An arginine in a helix was the most distinctive residue of this site on a bacterial DUF4351 domain-containing protein. The binder was an antibody Fv. All structures and binding changes here were predicted by computation, and none was observed.

Target: MTGMFQRAREEGRAEGMQLGDIAGHHRGRMEGERKLLERQLRRKFGTLSSVVDARLSKASATDLEAWGDNVLDADSIDEVFNPH

Starting binder: VH: QVQLTESGPGLVAPSQSLSITCTVSGFPLASYIMHWVRQPPGKGLEWLVVIWGNGDADYNSALKSRLSISKDNSKSQVFLKMNSLQTDDTAMYYCARGSSMAYWGQGTTLTVSS VL: DIELTQSPATLSVTPGDSVSLSCRASQSISNKLHWYQQKSHESPRLLIKYASTLMSGIPSRFSGSGSGTDFTLSINSVETEDFGMYFCQQNQRGPWTFGGGTKLEIK

The two are predicted to dock like this:
């Protein structure tokens, strides 16, 4: 009888549950990205206007990723949304 | 028109504290990041600190224990305090705006001498 | 901390020469490298931001290139007004850091 049995990793996820998990992870990932971007904007530029809040709430995944990249370099909030 | 103007005491004795001010105009201080940078006579530039729009700060690690930064958005002023001054703190002190530091003041000279 | 090494320390040239100034980072800084000119008794002046973006009002004889760890500022046909100090600066990771500088002087 030797040391370790690598038995029975309980991958208890049905394919339907995995598909639901993937959709849930995508939605959670987008919400996490939105919150991170909002925190970065508030840290760098202070209080955000309601127009900016509305833009963030309507943002696509592509928008959030692009703006998240832009915030690092931007010198103003307008440059986040309209880079040079 | 963006303007930054530093002001300070000029001459300070060793072991004392420095307080210098950057007064800005032409933009809302609350919405921009600001830096302090110094330059000893005949030497290179040394970044000291950034203050973010929300008032958070990040400091030069070697000087962190002696530096503090604050601002008054309503007065458009950024303040730098440095404790325990030594003669090698003698330098020109600049404030600058932005991630790329596109705007600089003309600087204020600090001499630390007995 | 990210160290920026500028070379050469001094560059002696005749007006009309073309030159390149080097800045090397101790670890990758992507394109987060900025170039400044400083003339005697003046504040630094931003020439190039983010490795290659020429600032408004800077002559087109200035250009920047590079990414990662190796960056170059190029001056095509140096003019007498170009003599002075040149610094690189990174803002990829705090603390922000400057290079030691390159002095561009008349030969």
């Amino acid at each position: 009888m030797t040391g370790m049995f690598q038995r029975a990793r309980e991958e208890g996820r049905a394919e339907g549950m995995q598909l639901g998990d993937i959709a849930g992870h995508h939605r959670g990932r987008m919400e996490g990205e939105r919150k991170l971007l909002e925190r970065q904007l508030r840290r760098k530029f202070g209080t955000l206007s309601s127009v900016v809040d509305a833009r963030l709430s309507k943002a696509s995944a592509t928008d959030l990723e692009a703006w998240g990249d832009n915030v690092l370099d931007a010198d103003s909030i307008d440059e986040v949304f309209n880079p040079h | 028109q963006v303007q930054l103007t530093e002001s300070g005491p000029g001459l300070v004795a060793p072991s004392q504290s420095l307080s210098i001010t950057c007064t800005v105009s032409g933009f809302p201080l609350a919405s921009y990041i600001m830096h302090w940078v110094r330059q000893p006579p005949g030497k290179g530039l040394e970044w000291l600190v950034v203050i973010w729009g929300n008032g958070d700060a990040d400091y030069n690690s070697a000087l962190k224990s002696r530096l503090s930064i604050s601002k008054d958005n309503s007065k458009s002023q950024v303040f730098l305090k440095m404790n325990s001054l030594q003669t090698d703190d003698t330098a020109m002190y600049y404030c600058a705006r932005g991630s790329s530091m596109a705007y600089w003041g003309q600087g204020t000279t600090l001499t630390v001498s007995s | 901390d990210i160290e920026l090494t500028q070379s050469p320390a001094t560059l002696s040239v005749t007006p009309g020469d073309s030159v390149s100034l080097s800045c090397r980072a101790s670890q990758s800084i992507s394109n987060k490298l900025h170039w400044y000119q400083q003339k005697s008794h003046e504040s630094p002046r931003l020439l190039i931001k983010y490795a290659s973006t020429l600032m408004s009002g800077i002559p087109s004889r200035f250009s920047g290139s590079g990414s990662g760890t190796d960056f170059t500022l190029s001056i095509n046909s140096v003019e007498t007004e170009d003599f002075g100090m040149y610094f690189c600066q990174q803002n990829q990771r705090g603390p922000w850091t400057f290079g030691g500088g390159t002095k561009l002087e008349i030969k």

Numbering runs sequentially along each chain. HC and LC mark the binder's heavy and light chains, and unmarked residues are the target's.

At the start, HC Asp56 and HC Asp58 in CDR-H2 formed salt bridges with that arginine, Arg43. Nearby, CDR-H3 and the light chain met an acidic stretch containing Asp73 and Asp75. This design was the first baseline, the best so far, against which a new variant was judged.

## Variant 1

As for HC G53K, the binder ended up with far weaker predicted binding. The glycine, in CDR-H2, had hydrogen-bonded backbone to backbone with Arg43 and Lys44. The variant had no reliable placement, suggesting that this close approach left no room for lysine.

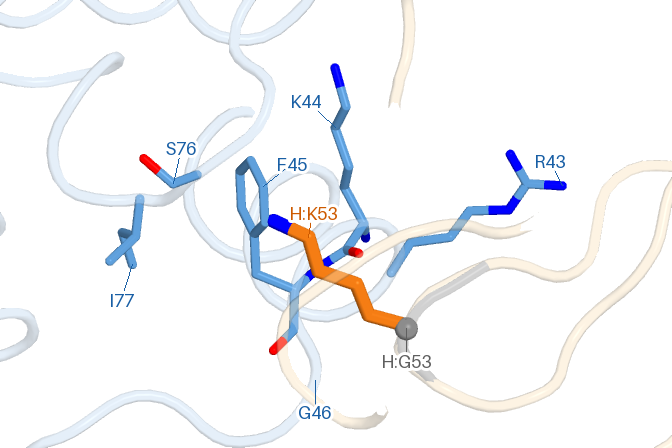
HC G53K overlaid on the baseline pose near Arg43 and Lys44, with the old side chain gray, the new orange and target residues blue. Throughout, dashed lines are the polar contacts of just the one model drawn; the description keeps to bonds found in a majority of the models.

## Variant 2

Given HC G98L and S100T, the model expected diminished binding. In CDR-H3, HC Gly98 had grazed Asp75 and HC Ser100 had hydrogen-bonded to it. Added bulk may have crowded the aspartate, but no dependable complex emerged to show this.

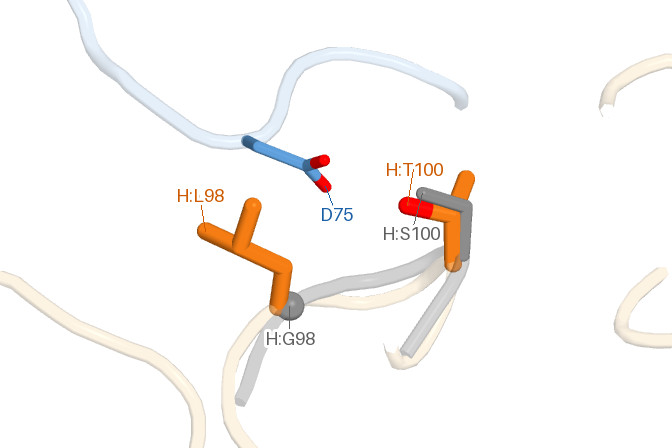
HC G98L and S100T overlaid on the baseline pose beside Asp75.

## Variant 3

Under HC I33L, W52H and S99N with LC K32R, predicted affinity moved downward. The original HC residues had all touched Lys44, while LC Lys32 had paired with Asp73. The variant's position was uncertain, and no single mutation could be blamed.

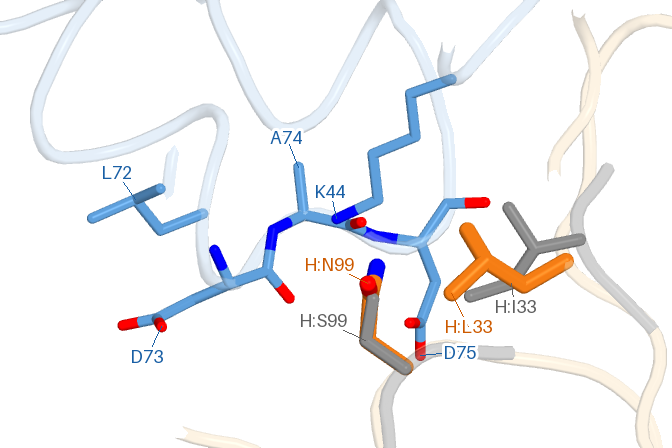
HC I33L and S99N overlaid on the baseline pose near Lys44 and Asp75.

## Variant 4

The HC I33Q variant's predicted affinity increased greatly, making it the baseline. In CDR-H1, isoleucine had rested against Lys44, whereas glutamine only brushed it. HC Asp56 settled against Arg43 and framework LC Lys49 gained a salt bridge to Asp75, although HC Ser99 lost its bond to the Ala74 backbone. A polar amide perhaps suited these charged surroundings better than a branched hydrocarbon.

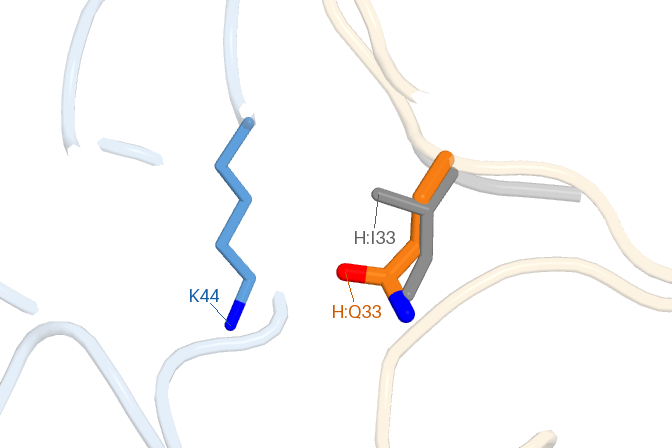
HC I33Q beside Lys44.

## Variant 5

With HC W52L, G53F and S100L plus LC Y50L, interaction was predicted to be strongly disfavoured, and no convincing pose appeared. The leucines removed aromatic contact with Arg43 and Lys44 and the hydroxyls available to Asp73 and Asp75. Phenylalanine probably also crowded the backbone pairing.

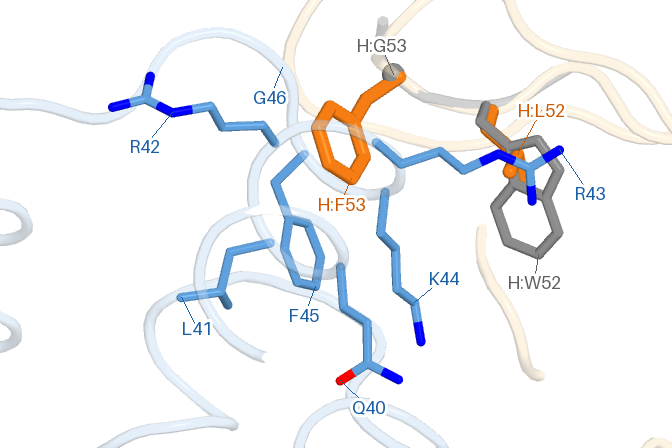
HC W52L and G53F overlaid on the baseline pose near Arg43 and Lys44.

## Variant 6

HC W52F yielded a binder predicted to grip less firmly than the baseline. Phenylalanine still lay against Arg43 and Lys44, but the bridge from LC Lys49 to Asp75 disappeared. The smaller ring, lacking a polar group, may have supported these basic side chains less well.

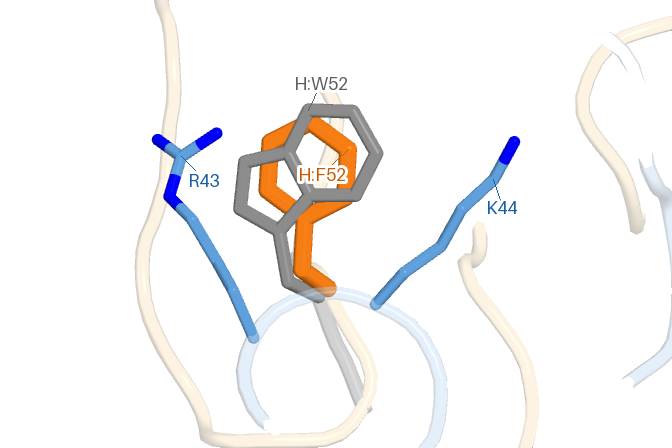
HC W52F beside Arg43 and Lys44.

## Variant 7

As for HC A30L and S100R, modelled binding ended up much worse. HC Leu30, like alanine, only skimmed Phe45 and Gly46. HC Arg100 bridged to Asp75 and Glu79 and bonded to the Asp73 backbone. However, HC Ser99 switched from Lys44 to the acidic stretch, HC Tyr32 left Ser76, and LC Lys49 lost Asp75. The new charge pairs apparently displaced useful contacts.

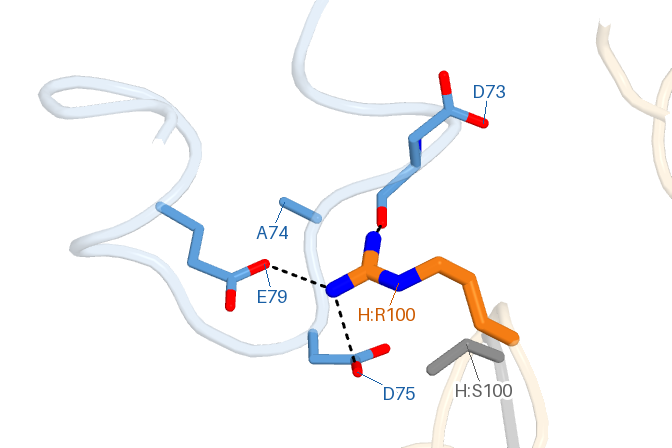
HC S100R among Asp73, Asp75 and Glu79.

## Variant 8

Given HC N54Y, the model expected sharply diminished binding and could not settle on a complex. Asparagine had nestled against Arg43 and bonded to it through the backbone. A large ring probably fitted poorly in this part of CDR-H2.

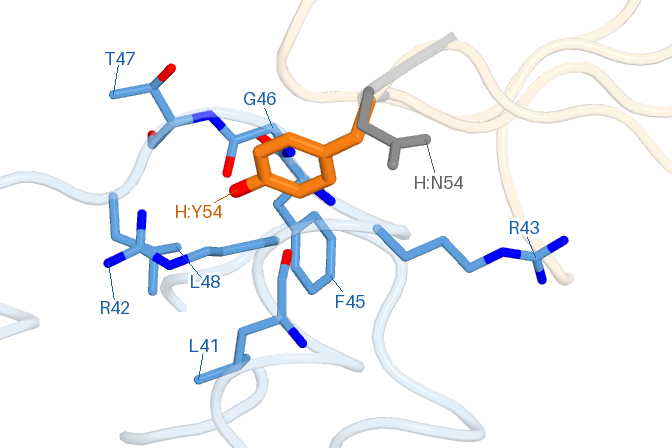
HC N54Y overlaid on the baseline pose near Arg42 and Arg43.

## Variant 9

Under HC Q33R, N54P, S99T and S100H, predicted affinity fell steeply, with no trustworthy pose. Arginine brought positive charge near Lys44, proline lacked a backbone NH beside Arg43, and both serines bonding to Asp75 were replaced. Any of these could have contributed.

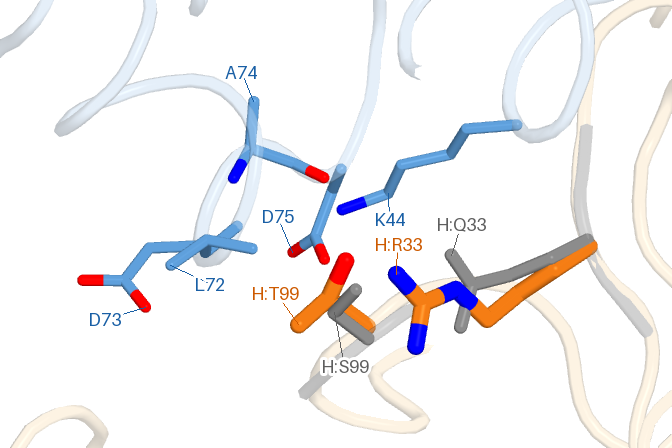
HC Q33R and S99T overlaid on the baseline pose near Lys44 and Asp75.

## Variant 10

With HC A30S, W52H, N54D and S99N, predicted affinity was roughly maintained, and the baseline stayed. HC Ser30 remained peripheral and HC Asp54 preserved asparagine's contacts. HC His52 hydrogen-bonded to Arg43 but left Lys44, which HC Gln33 now leaned on. HC Asn99 traded Lys44 for Asp73 and the Leu72 backbone. Gains and losses may have cancelled.

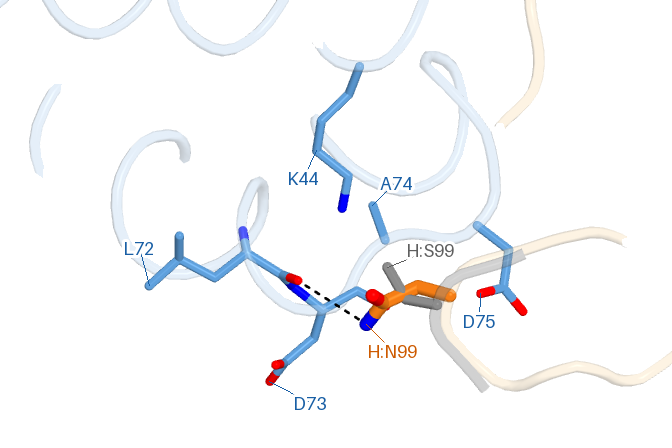
HC S99N near Lys44, Leu72 and Asp73.

## Variant 11

Under HC G53Y, N54Q and S99R with LC K49T, interaction was predicted to be disfavoured. The binder sat differently: HC Tyr53 met Phe45, Ser49 and Ile77, HC Gln54 met Thr47 and Ser49, and HC Arg99 reached Arg43 and Lys44. These contacts apparently did not repay the loss of CDR-H2's backbone pairing and the LC Lys49 bridge.

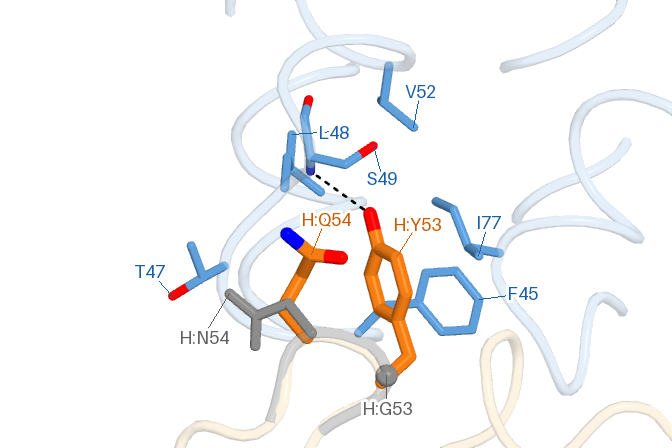
HC G53Y and N54Q near Phe45, Thr47, Ser49 and Ile77, with the baseline overlaid on the new pose.

## Variant 12

HC G53E yielded a far looser predicted grip and no reliable placement. Glutamate might have complemented Arg43 and Lys44, yet it fared as lysine had. Space or backbone shape therefore seemed to matter more than charge.

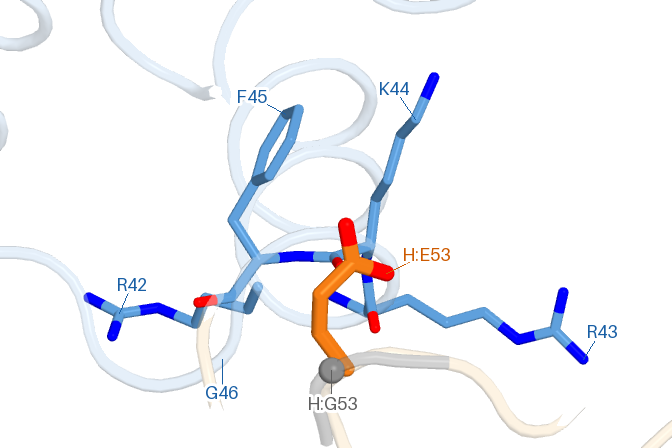
HC G53E overlaid on the baseline pose near Arg43 and Lys44.

## Variant 13

As for HC Q33N, predicted binding ended up worse. The amide, one methylene shorter, still just reached Lys44. The contacts did not explain the loss, but polarity alone seemed insufficient.

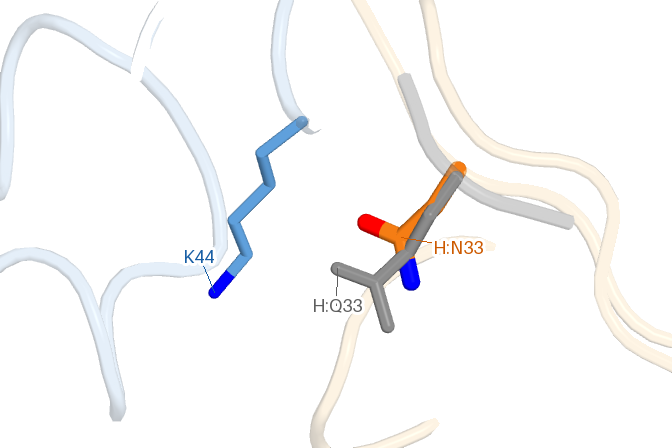
HC Q33N beside Lys44.

## Variant 14

Given HC S99K and LC G94L, the model expected improved binding, and this became the baseline. HC Lys99 gave up serine's bond to Lys44, kept the backbone bond to Asp75, formed a salt bridge with Asp73 and bonded to the Leu72 backbone. HC Asp56 eased away from Arg43. LC Leu94, in CDR-L3, made no lasting contact, so lysine was the likelier contributor, though it was not tested alone.

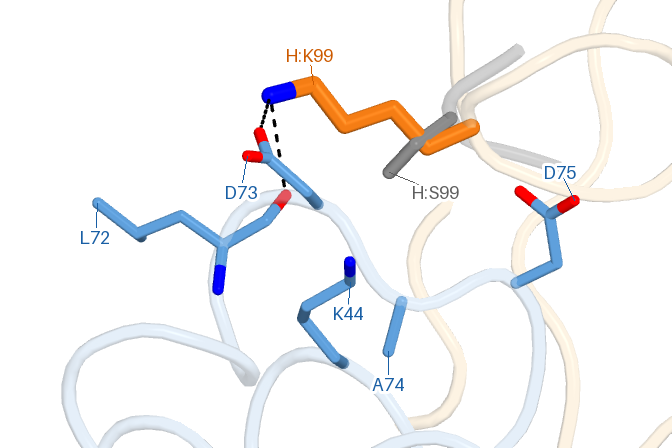
HC S99K near Leu72, Asp73 and Asp75.

## Variant 15

Under HC W52Y and A102S with LC N31K and K32R, predicted affinity moved upward, and all were carried forward. HC Tyr52 lay against Arg43 but no longer Lys44, and HC Asp56 closed in on Arg43 again. HC Ser102 grazed Asp75. In CDR-L1, LC Arg32 preserved the Asp73 bridge, while LC Lys31 had no stable partner. Credit could not be divided among them.

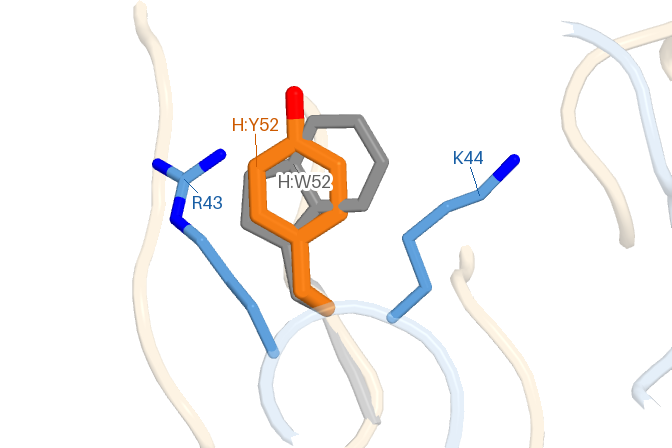
HC W52Y beside Arg43 and Lys44.

## Variant 16

The HC K99I variant's predicted affinity decreased greatly. Isoleucine stayed against Asp75 but lost the links to Leu72 and Asp73. HC Asn54 gained contact with Arg42, yet HC Asp56 and LC Arg32 loosened and LC Lys49 lost its Asp75 bridge. A hydrocarbon apparently could not replace lysine among these oxygens.

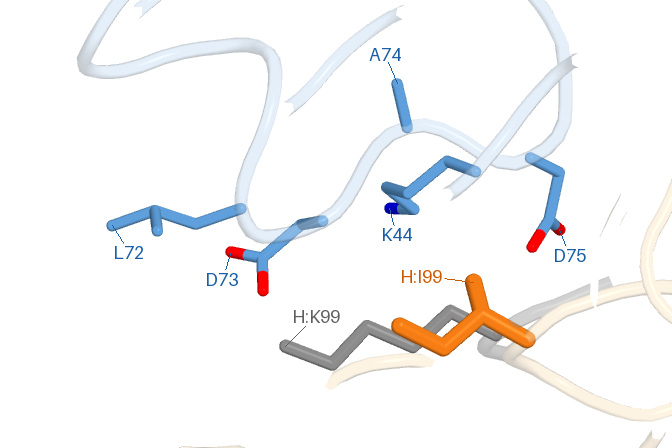
HC K99I near Leu72, Asp73 and Asp75.

## Variant 17

With HC A30S, N54D and K99T plus LC L94Y, interaction was predicted to be disfavoured. HC Thr99 bonded to Lys44 and the Ala74 backbone but could not form the Asp73 salt bridge, a plausible cause. The other substituted positions kept their contacts or lack of them. Elsewhere, HC Tyr52 reached Lys44, LC Arg32 loosened and LC Lys49 lost a bridge to Glu79.

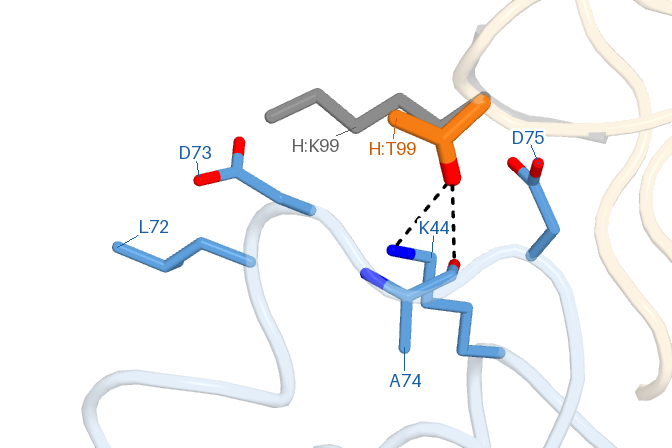
HC K99T near Lys44, Asp73 and Ala74.

## Variant 18

HC G53S, N54L and G98N with LC R32K yielded a binder predicted to grip far less firmly, with no credible pose. The mutations touched the backbone pairing at Arg43, the glycine beside Asp75 and a partner of Asp73. Even serine may have been too large at HC 53, though it was not tested alone.

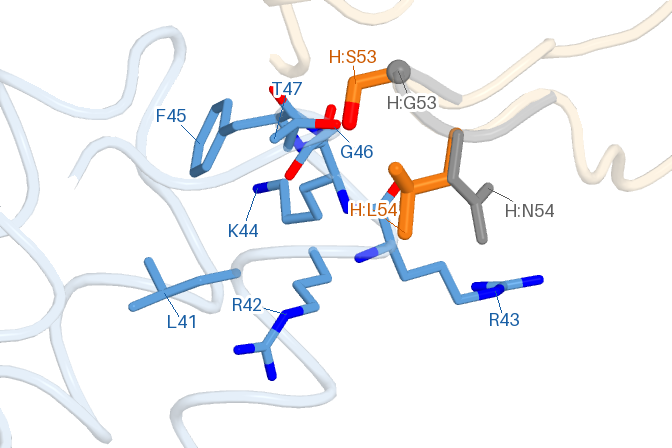
HC G53S and N54L overlaid on the baseline pose near Arg43 and Lys44.

## What the predictions favoured

Variant 15 was the best overall, with a confidently modelled interface and far better predicted binding than the start. It carried HC I33Q, W52Y, S99K and A102S, and LC N31K, K32R and G94L.

Final binder: VH: QVQLTESGPGLVAPSQSLSITCTVSGFPLASYQMHWVRQPPGKGLEWLVVIYGNGDADYNSALKSRLSISKDNSKSQVFLKMNSLQTDDTAMYYCARGKSMSYWGQGTTLTVSS VL: DIELTQSPATLSVTPGDSVSLSCRASQSISKRLHWYQQKSHESPRLLIKYASTLMSGIPSRFSGSGSGTDFTLSINSVETEDFGMYFCQQNQRLPWTFGGGTKLEIK

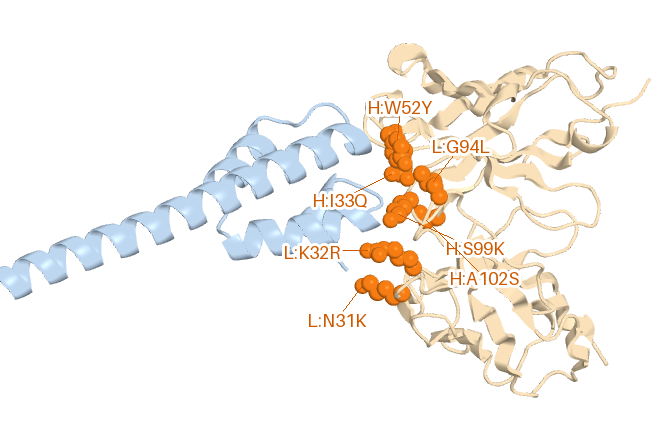
The final complex, with the target pale blue, the binder pale orange and side chains differing from the start as orange spheres.

At Arg43 and Lys44, the predictions favoured a close backbone approach through HC Gly53 and a compact polar residue at HC 54. Aspartates at HC 56 and 58 supplied opposite charge, and tyrosine or tryptophan at HC 52 supplied a ring with a polar group. At HC 33, glutamine was preferred to isoleucine or asparagine.

On the acidic side, the favoured design met Asp73 with HC Lys99, LC Arg32 and LC Tyr50. HC Ser100 bonded to Asp75, LC Lys49 bridged to Asp75 and Glu79, and HC Tyr32 rested on Ser76.

The predictions argued against any side chain at HC 53, a bulky ring at HC 54 and a hydrophobic residue at HC 99. Less certainly, they discouraged enlarging HC 98 or 100, even where doing so offered new salt bridges.